# Nanobody variants against rhodocoxin

The target is rhodocoxin from Bacteroidota: MENIITINVEDRDGTRQEVQVPTDVNLSLMEILKASEYDILATCGGMALCATCHVEVISGAENLTQAEDQELDMLDTLPDADDNSRLACQLRLTDMNNGLTIKIKGSLQ

The starting nanobody, numbered sequentially rather than by an antibody scheme: QLQLVESGGGLVQAGGSMRLSCAASRNSDIDSMGWHRQAPGKQRELVAKIRGGILVKADSVKGRFTISRDNTKNTVYLQMNSLKVEDTAVYYCAATLYGVLEPYWGQGTQVTVSS

Predicted complex (target, then binder):
């Protein structure tokens, strides 16, 4: 059976796009955003060692796993992080994440 | 060189449907295919694209437009339902090749939605 969800992505310029994603291939949100050709550096390759995959969760946070200490430590270094901030490399999407809405915030430097 | 051949545009009444097709001149090396549009006086914007198993579409067309790709023909389709006057634009097919940064563009096809 197909395991397909739809998420909503707001780019840095405020444009919103609907992204349809298969969940049977165990992709992180960072991998999904890069495959969708959003401009994400992801310089640490998903190791939570940098904050270039910073996103704000606009809705759907209740269906995401809690942030671990390594993620929280990295987020604490970011002046624009808030209670809704996550690192996209730490979020693996499942069929429970249909309707997740996020905004891309990571640095492009 | 990759050539993209669009077909299916024209005049349609609001609330109607139209299907656009775009065929690529070769069958290999194509990474993504999709549609952009440009209304008079506006910037070209993404309508929908497909890359592997991931589909991206503009929020303005969700629930109304469907993109699909025939993997055997390197052809992409845009099914447009519930058309609105604001969908009036030139629609461009776009494709990217593996290892090539610049997208290839079709010549565009006019879609005009009359009230």
């Amino acid at each position: 059976m197909e395991n397909i969800i739809t998420i909503n992505v707001e780019d840095r310029d405020g444009t919103r796009q609907e992204v349809q994603v298969p969940t049977d291939v165990n992709l992180s949100l960072m991998e999904i955003l890069k495959a969708s050709e959003y401009d994400i550096l992801a310089t640490c390759g998903g190791m939570a060692l940098c904050a270039t995959c910073h996103v704000e969760v606009i809705s759907g946070a209740e269906n995401l796993t809690q942030a671990e200490d390594q993620e929280l430590d990295m987020l604490d270094t970011l002046p624009d992080a808030d209670d809704n901030s996550r690192l996209a490399c730490q979020l693996r999407l499942t069929d429970m994440n249909n309707g997740l809405t996020i905004k891309i915030k990571g640095s492009l430097q | 060189q990759l050539q993209l051949v669009e077909s299916g545009g024209g005049l349609v009444q609001a609330g109607g449907s139209m299907r656009l097709s775009c065929a690529a001149s070769r069958n290999s090396d194509i990474d993504s295919m999709g549609w952009h549009r440009q209304a008079p006086g506006k910037q070209r914007e993404l309508v929908a694209k497909i890359r592997g198993g991931i589909l991206v579409k503009a929020d303005s067309v969700k629930g109304r437009f469907t993109i699909s790709r025939d993997n055997t023909k390197n052809t992409v389709y845009l099914q447009m339902n519930s058309l609105k006057v604001e969908d009036t634009a030139v629609y461009y097919c776009a494709a990217t090749l593996y290892g090539v940064l610049e997208p290839y563009w079709g010549q565009g096809t006019q879609v005009t939605v009359s009230s």

However plausible they look, the structures and binding effects here are all computed predictions, not measurements.

1. We begin with R to L at position 51, in the binder's CDR2. The arginine hydrogen-bonds to the backbone of target A35 and rests against target E37. The prediction for binder against target is a large regression from the parent sequence, meaning our best design so far. With leucine, no dependable bound arrangement emerges, probably because it offers neither a side-chain hydrogen bond nor a positive charge beside the glutamate. We keep R51.

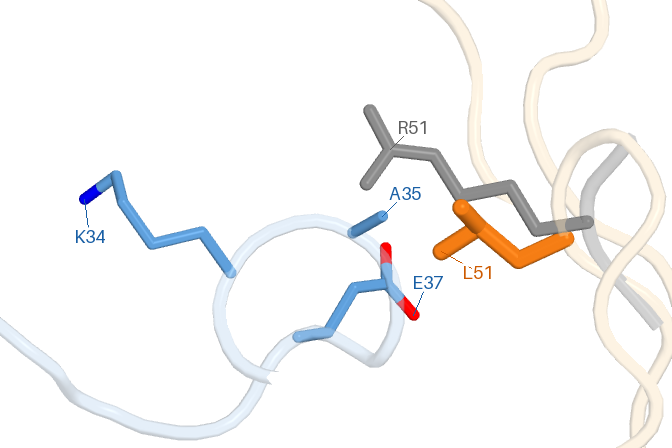
R to L at position 51, overlaid on the parent's pose near target K34, A35 and E37, with the old side chain gray, the new one orange and target residues blue. Dashes in these pictures mark polar contacts in a single prediction; the text goes by what most predictions agree on, which may be fewer bonds.

2. Next is G to E at position 53, a CDR2 glycine that only grazes target Q20 and P22. Introduce glutamate and what you get is a steep decline in predicted binding. The nanobody can no longer be placed with confidence. A charged group may be poorly accommodated beside the nonpolar proline ring, and the glycine stays.

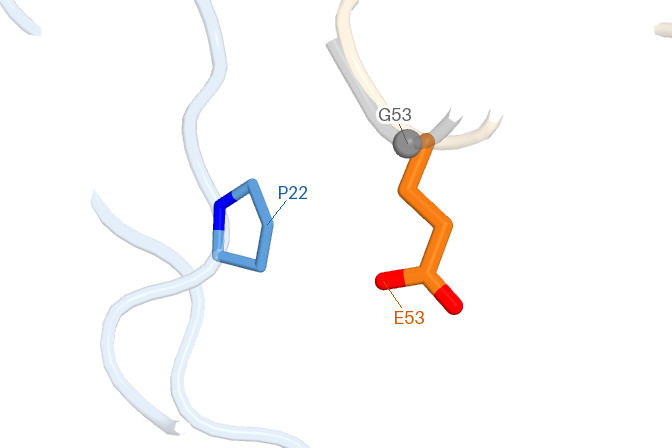
G to E at position 53, overlaid on the parent's pose beside target P22.

3. In CDR1 we have S to H at position 32, where the serine just brushes target E37. On the computed evidence, this seems to hurt binding badly, so we set it aside. No convincing complex forms for us to inspect, though the histidine ring may be too bulky for the space.

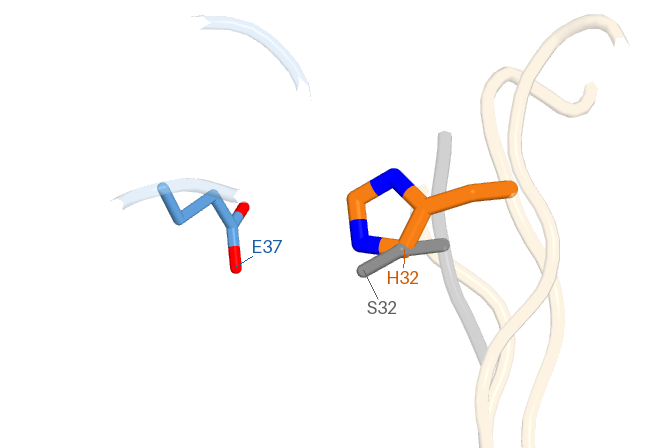
S to H at position 32, shown with target E37.

4. Now take I to V at position 54. This CDR2 isoleucine lightly touches V19, Q20 and P22 on a target strand, along with target I32, A35 and S36. Under this mutation, predicted binding is far worse, and I54 remains. The variant has no reliable docking position. Valine is only one carbon smaller, which suggests that those light contacts add up to a fit that matters.

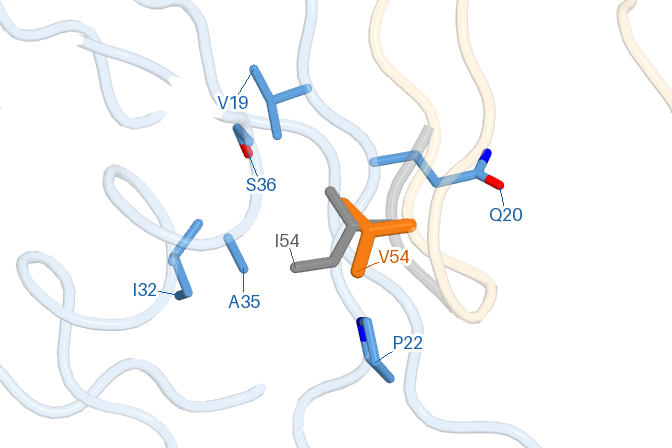
I to V at position 54, overlaid on the parent's pose among target V19, Q20, P22, I32, A35 and S36.

5. Further along CDR2 comes K to Y at position 57. The lysine holds target E18 by both a backbone-to-backbone hydrogen bond and a salt bridge. With tyrosine, the expected affinity moves sharply downward, and the parent sequence stands. The binding arrangement becomes uncertain, so we cannot separate the loss of charge from the arrival of a large ring.

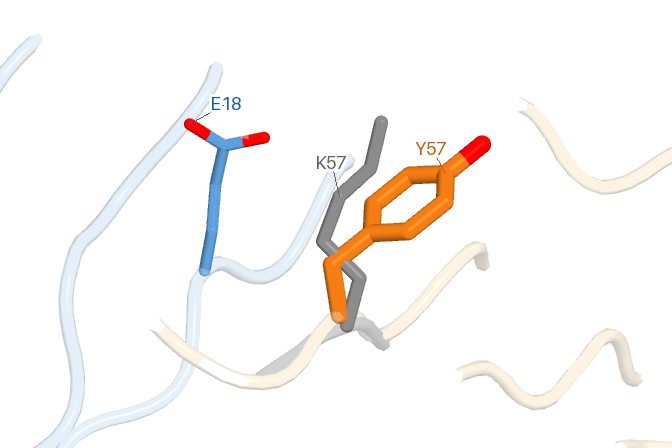
K to Y at position 57, overlaid on the parent's pose beside target E18.

6. Back in CDR1, S to P at position 32 replaces the serine that skims target E37. The computed result is a large step back from the parent sequence, and we leave it behind. No well-defined complex is found. Proline restricts the backbone and removes its amide hydrogen, so it may distort the loop.

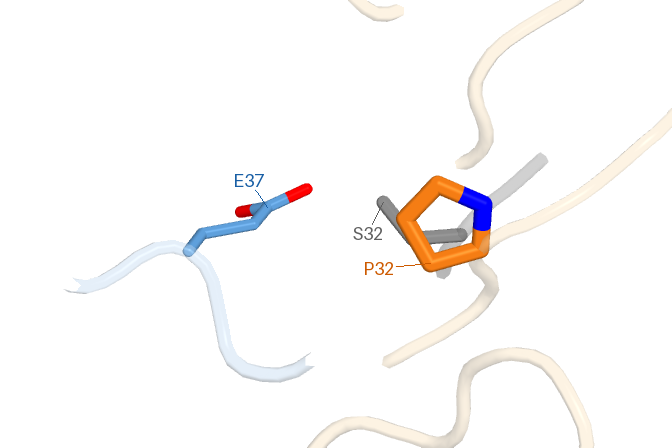
S to P at position 32, shown with target E37.

7. At the same site, S to V at position 32 again starts from serine's faint contact with target E37. Put in valine and you get an improvement in predicted binding. The new side chain sits against E37. A compact, branched residue seems to fill the gap without histidine's bulk or proline's backbone constraint. This variant becomes the parent sequence.

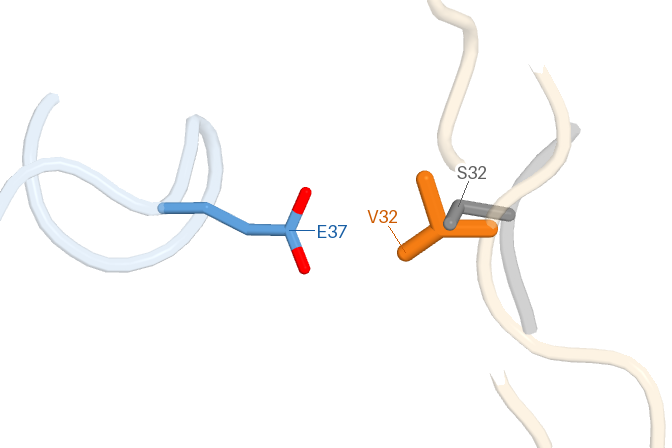
S to V at position 32, shown with target E37.

8. With V32 in place, consider G to L at position 53. The glycine makes only glancing contact with target Q20, V21 and P22. In the model, this mutation seems to help binding. Leucine lies against P22, and a hydrocarbon side chain plausibly suits that ring where glutamate does not. We carry L53 forward along with V32.

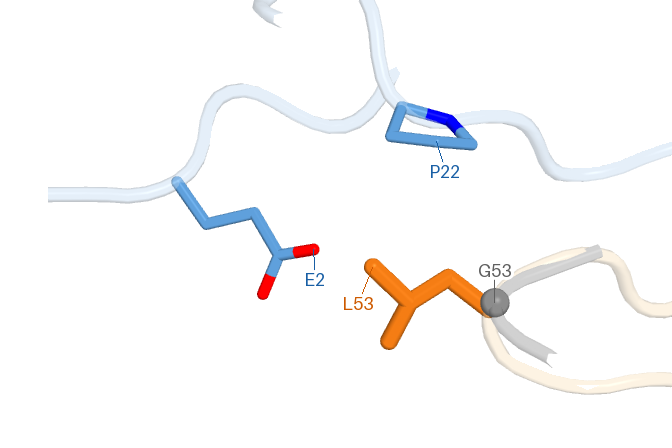
G to L at position 53, shown with target E2 and P22.

9. Next door is I to L at position 54. In the current parent sequence, the isoleucine leans on target V21. Under this mutation, modelled binding is much worse. Leucine still meets V21 and also presses against A35 and S36 on the target helix, so the contacts alone do not explain the loss. Since valine also fares badly, the site may need isoleucine's particular combination of length and branching. We retain I54.

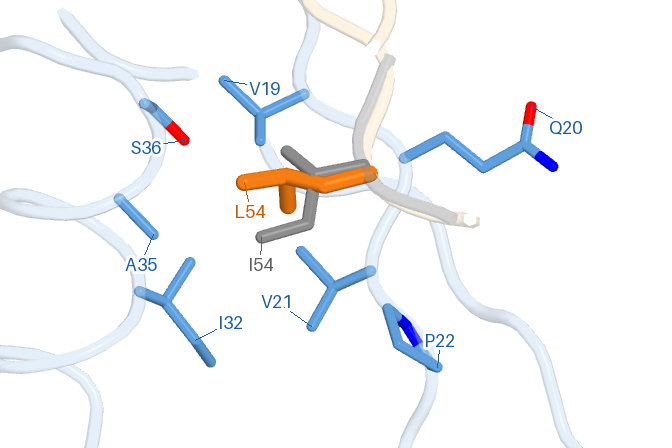
I to L at position 54, among target V19, Q20, V21, P22, I32, A35 and S36.

10. We move on to L to D at position 55, also in CDR2. The leucine lies against target Q20, and their backbones share a hydrogen bond. With aspartate, predicted affinity drops a long way, and we keep leucine. The nanobody finds no clear seat on the target. Aspartate tends to disfavor extended strands and is costly to remove from water, either of which could upset the backbone pairing.

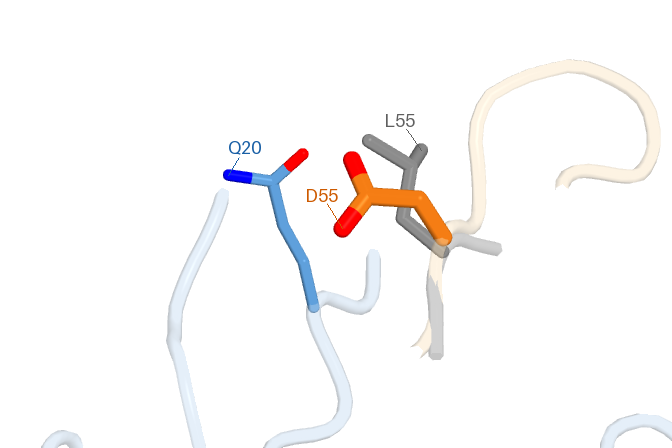
L to D at position 55, overlaid on the parent's pose beside target Q20.

11. Then there is V to I at position 56, where the CDR2 valine nestles among target Q17, V19 and S36. The prediction is a regression from the parent sequence. Isoleucine touches the same residues, so no lost partner accounts for it. Its extra carbon may crowd a space that valine already fills, and V56 stays.

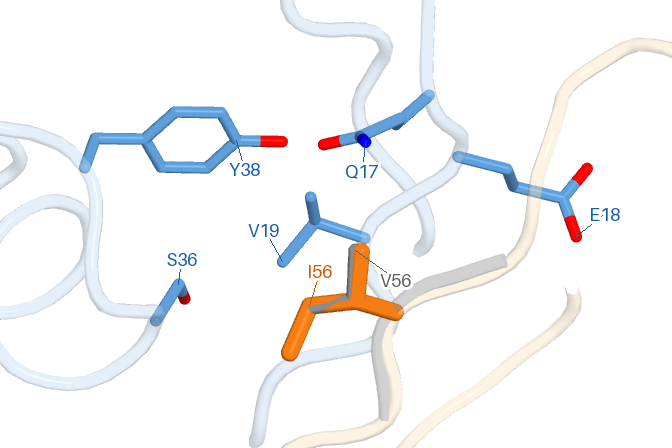
V to I at position 56, shown with target Q17, E18, V19, S36 and Y38.

12. Now look at L to W at position 53, where leucine rests on target P22. Introduce tryptophan and you get a decline in computed binding. It also rests on P22, leaving no obvious explanation in the contacts. Perhaps this spot rewards a medium-sized nonpolar group and accommodates a broad, rigid ring less easily. The parent sequence keeps L53.

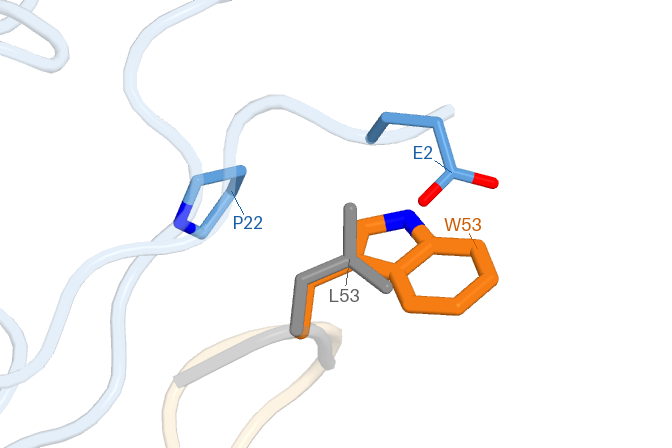
L to W at position 53, shown with target E2 and P22.

13. Over in CDR3, T to K at position 96 replaces a threonine that has no consistent contact with the target. Going by the prediction, it seems to help binding. The lysine forms a salt bridge with target E37, a glutamate that also pairs with binder K49. Its length and positive charge probably let it engage a partner that threonine cannot. K96 joins V32 and L53 in the parent sequence.

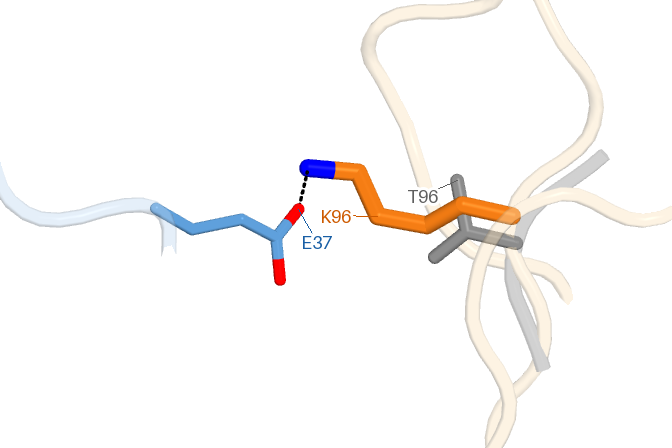
T to K at position 96, shown with target E37.

14. We return to CDR2 for L to T at position 55, where leucine touches target Q20 and pairs with its backbone. Under this mutation, predicted binding is essentially unaffected. Threonine keeps the backbone bond and adds another hydrogen bond to Q20, while binder K57 picks up a salt bridge to target E18 that the current parent sequence lacks. These polar gains may merely offset the lost leucine packing. We stay with L55.

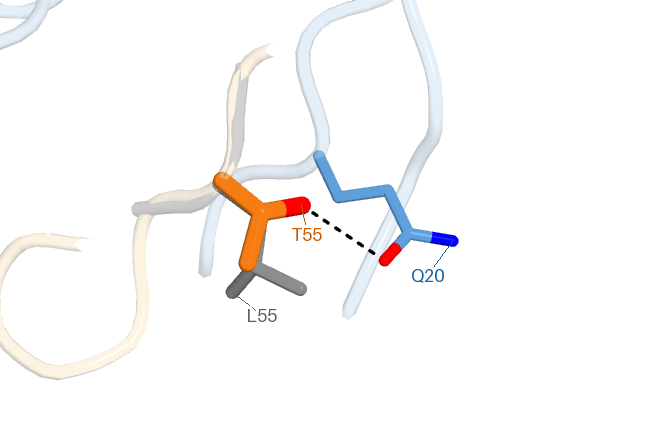
L to T at position 55, shown with target Q20.

15. Here is K to Y at position 57 again, now on a parent sequence in which the lysine's only steady contact is its backbone hydrogen bond with target E18. The modelled affinity moves far downward. Tyrosine preserves that bond and settles against target Q20, so the contacts do not account for the drop. Nor can we simply blame a broken salt bridge, though a flexible, positive side chain near E18 may still be useful. K57 is retained.

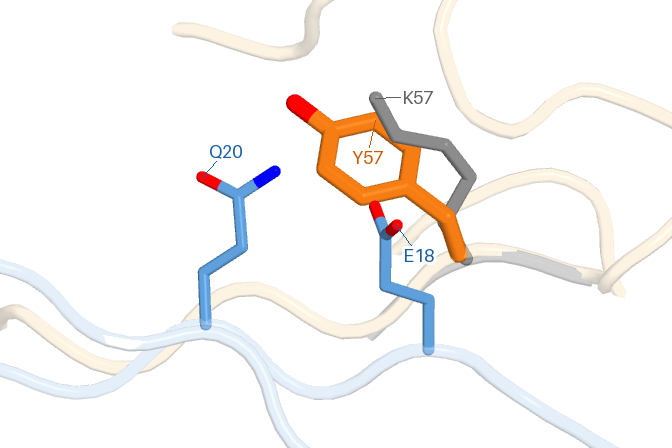
K to Y at position 57, shown with target E18 and Q20.

16. With V to S at position 32, the starting residue replaces the valine that sits against target E37. The predicted outcome is a step back from the parent sequence. Serine once more only brushes E37, supporting the idea that valine's fuller contact is useful even with K96 present. We hold on to V32.

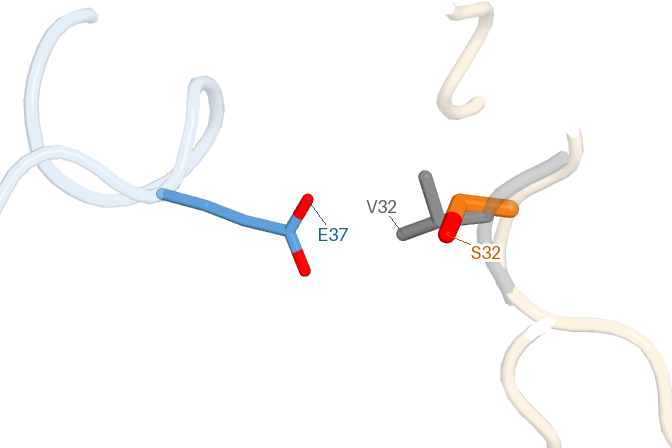
V to S at position 32, shown with target E37.

17. Consider L to Q at position 55, starting from leucine's side-chain contact and backbone bond with target Q20. Bring in glutamine and you get no real shift in expected binding. Both interactions survive, although binder V32 eases away from target E37 and binder I54 from target V21. Position 55 apparently does not require a hydrophobic residue. The parent sequence is unchanged.

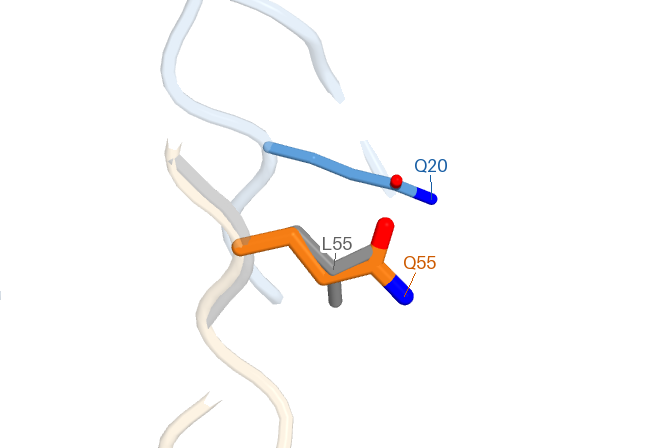
L to Q at position 55, shown with target Q20.

18. With L to A at position 55, the side chain lying along target Q20 shrinks to a methyl group. In the model this seems about binding-neutral. Alanine keeps the backbone bond and still touches Q20. Elsewhere, binder K57 gains packing and a salt bridge with target E18, while binder I54 loses its close contact with target V21. The backbone probably does most of the work at position 55, with aspartate the one replacement that is not tolerated. Leucine remains in the parent sequence.

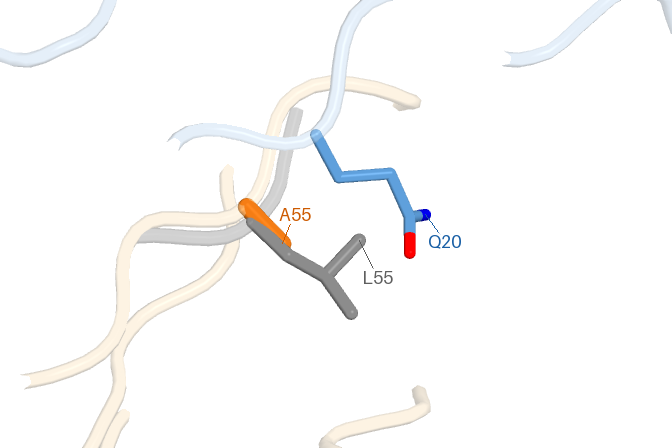
L to A at position 55, shown with target Q20.

19. Now take V to Q at position 56, replacing the valine tucked among target Q17, V19 and S36. Under this mutation, predicted binding is far worse. Glutamine hydrogen-bonds to Q17 and to the S36 backbone, and still touches V19 and S36. However, binder V32 loses its packing with target E37, as does binder L55 with target Q20. As with isoleucine, the larger side chain may not fit, and here it seems to disturb more than its hydrogen bonds repay. We keep V56.

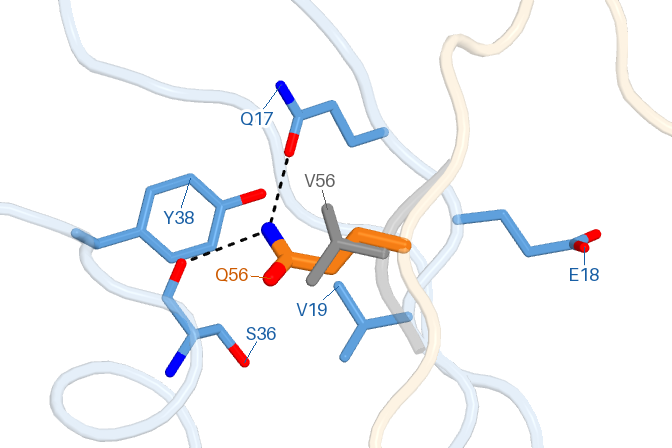
V to Q at position 56, shown with target Q17, E18, V19, S36 and Y38.

The best design overall is variant 13: QLQLVESGGGLVQAGGSMRLSCAASRNSDIDVMGWHRQAPGKQRELVAKIRGLILVKADSVKGRFTISRDNTKNTVYLQMNSLKVEDTAVYYCAAKLYGVLEPYWGQGTQVTVSS

It carries S to V at position 32, G to L at position 53 and T to K at position 96. Its predicted binding is far better than that of the starting nanobody, and its interface is modelled with confidence.

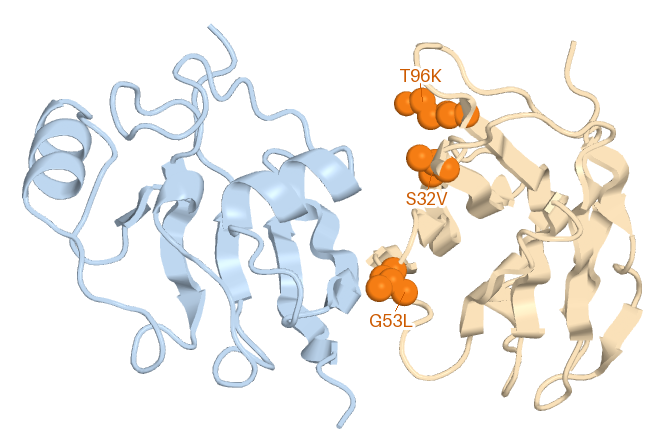
The whole final complex, with the target pale blue, the binder pale orange and the side chains that differ from the start as orange spheres.

So what does rhodocoxin want from a binder? The predictions favor a CDR2 that runs along the target strand from R16 to P22. Binder L55, K57 and framework D59 form backbone hydrogen bonds with target Q20, E18 and R16 respectively, and binder K62 rests against target E18. Along this stretch, the preferred nonpolar side chains are closely sized: leucine at 53 on target P22, isoleucine at 54 on target V21, and valine at 56 among target Q17, V19 and S36. Position 55 accepts leucine, threonine, glutamine or alanine about equally, while position 57 strongly prefers lysine to tyrosine.

Around target E37 and the end of the neighboring helix, the predictions favor positive charge and compact packing. Binder K49 and K96 form salt bridges with E37, and binder V32 sits against it. Binder K49 and R51 also hydrogen-bond to the backbones of target S36 and A35 respectively. The roles of binder K49, D59 and K62 rest on modelled contacts alone, since no variant changes them.

The predictions disfavor glutamate at 53, aspartate at 55, histidine or proline at 32, and trading R51 for leucine. They also advise against tryptophan at 53, the larger residues tried at 56, and even conservative swaps at 54. In these models, extra contacts alone are no guarantee of a better design, and the side chain's shape and charge have to suit the site.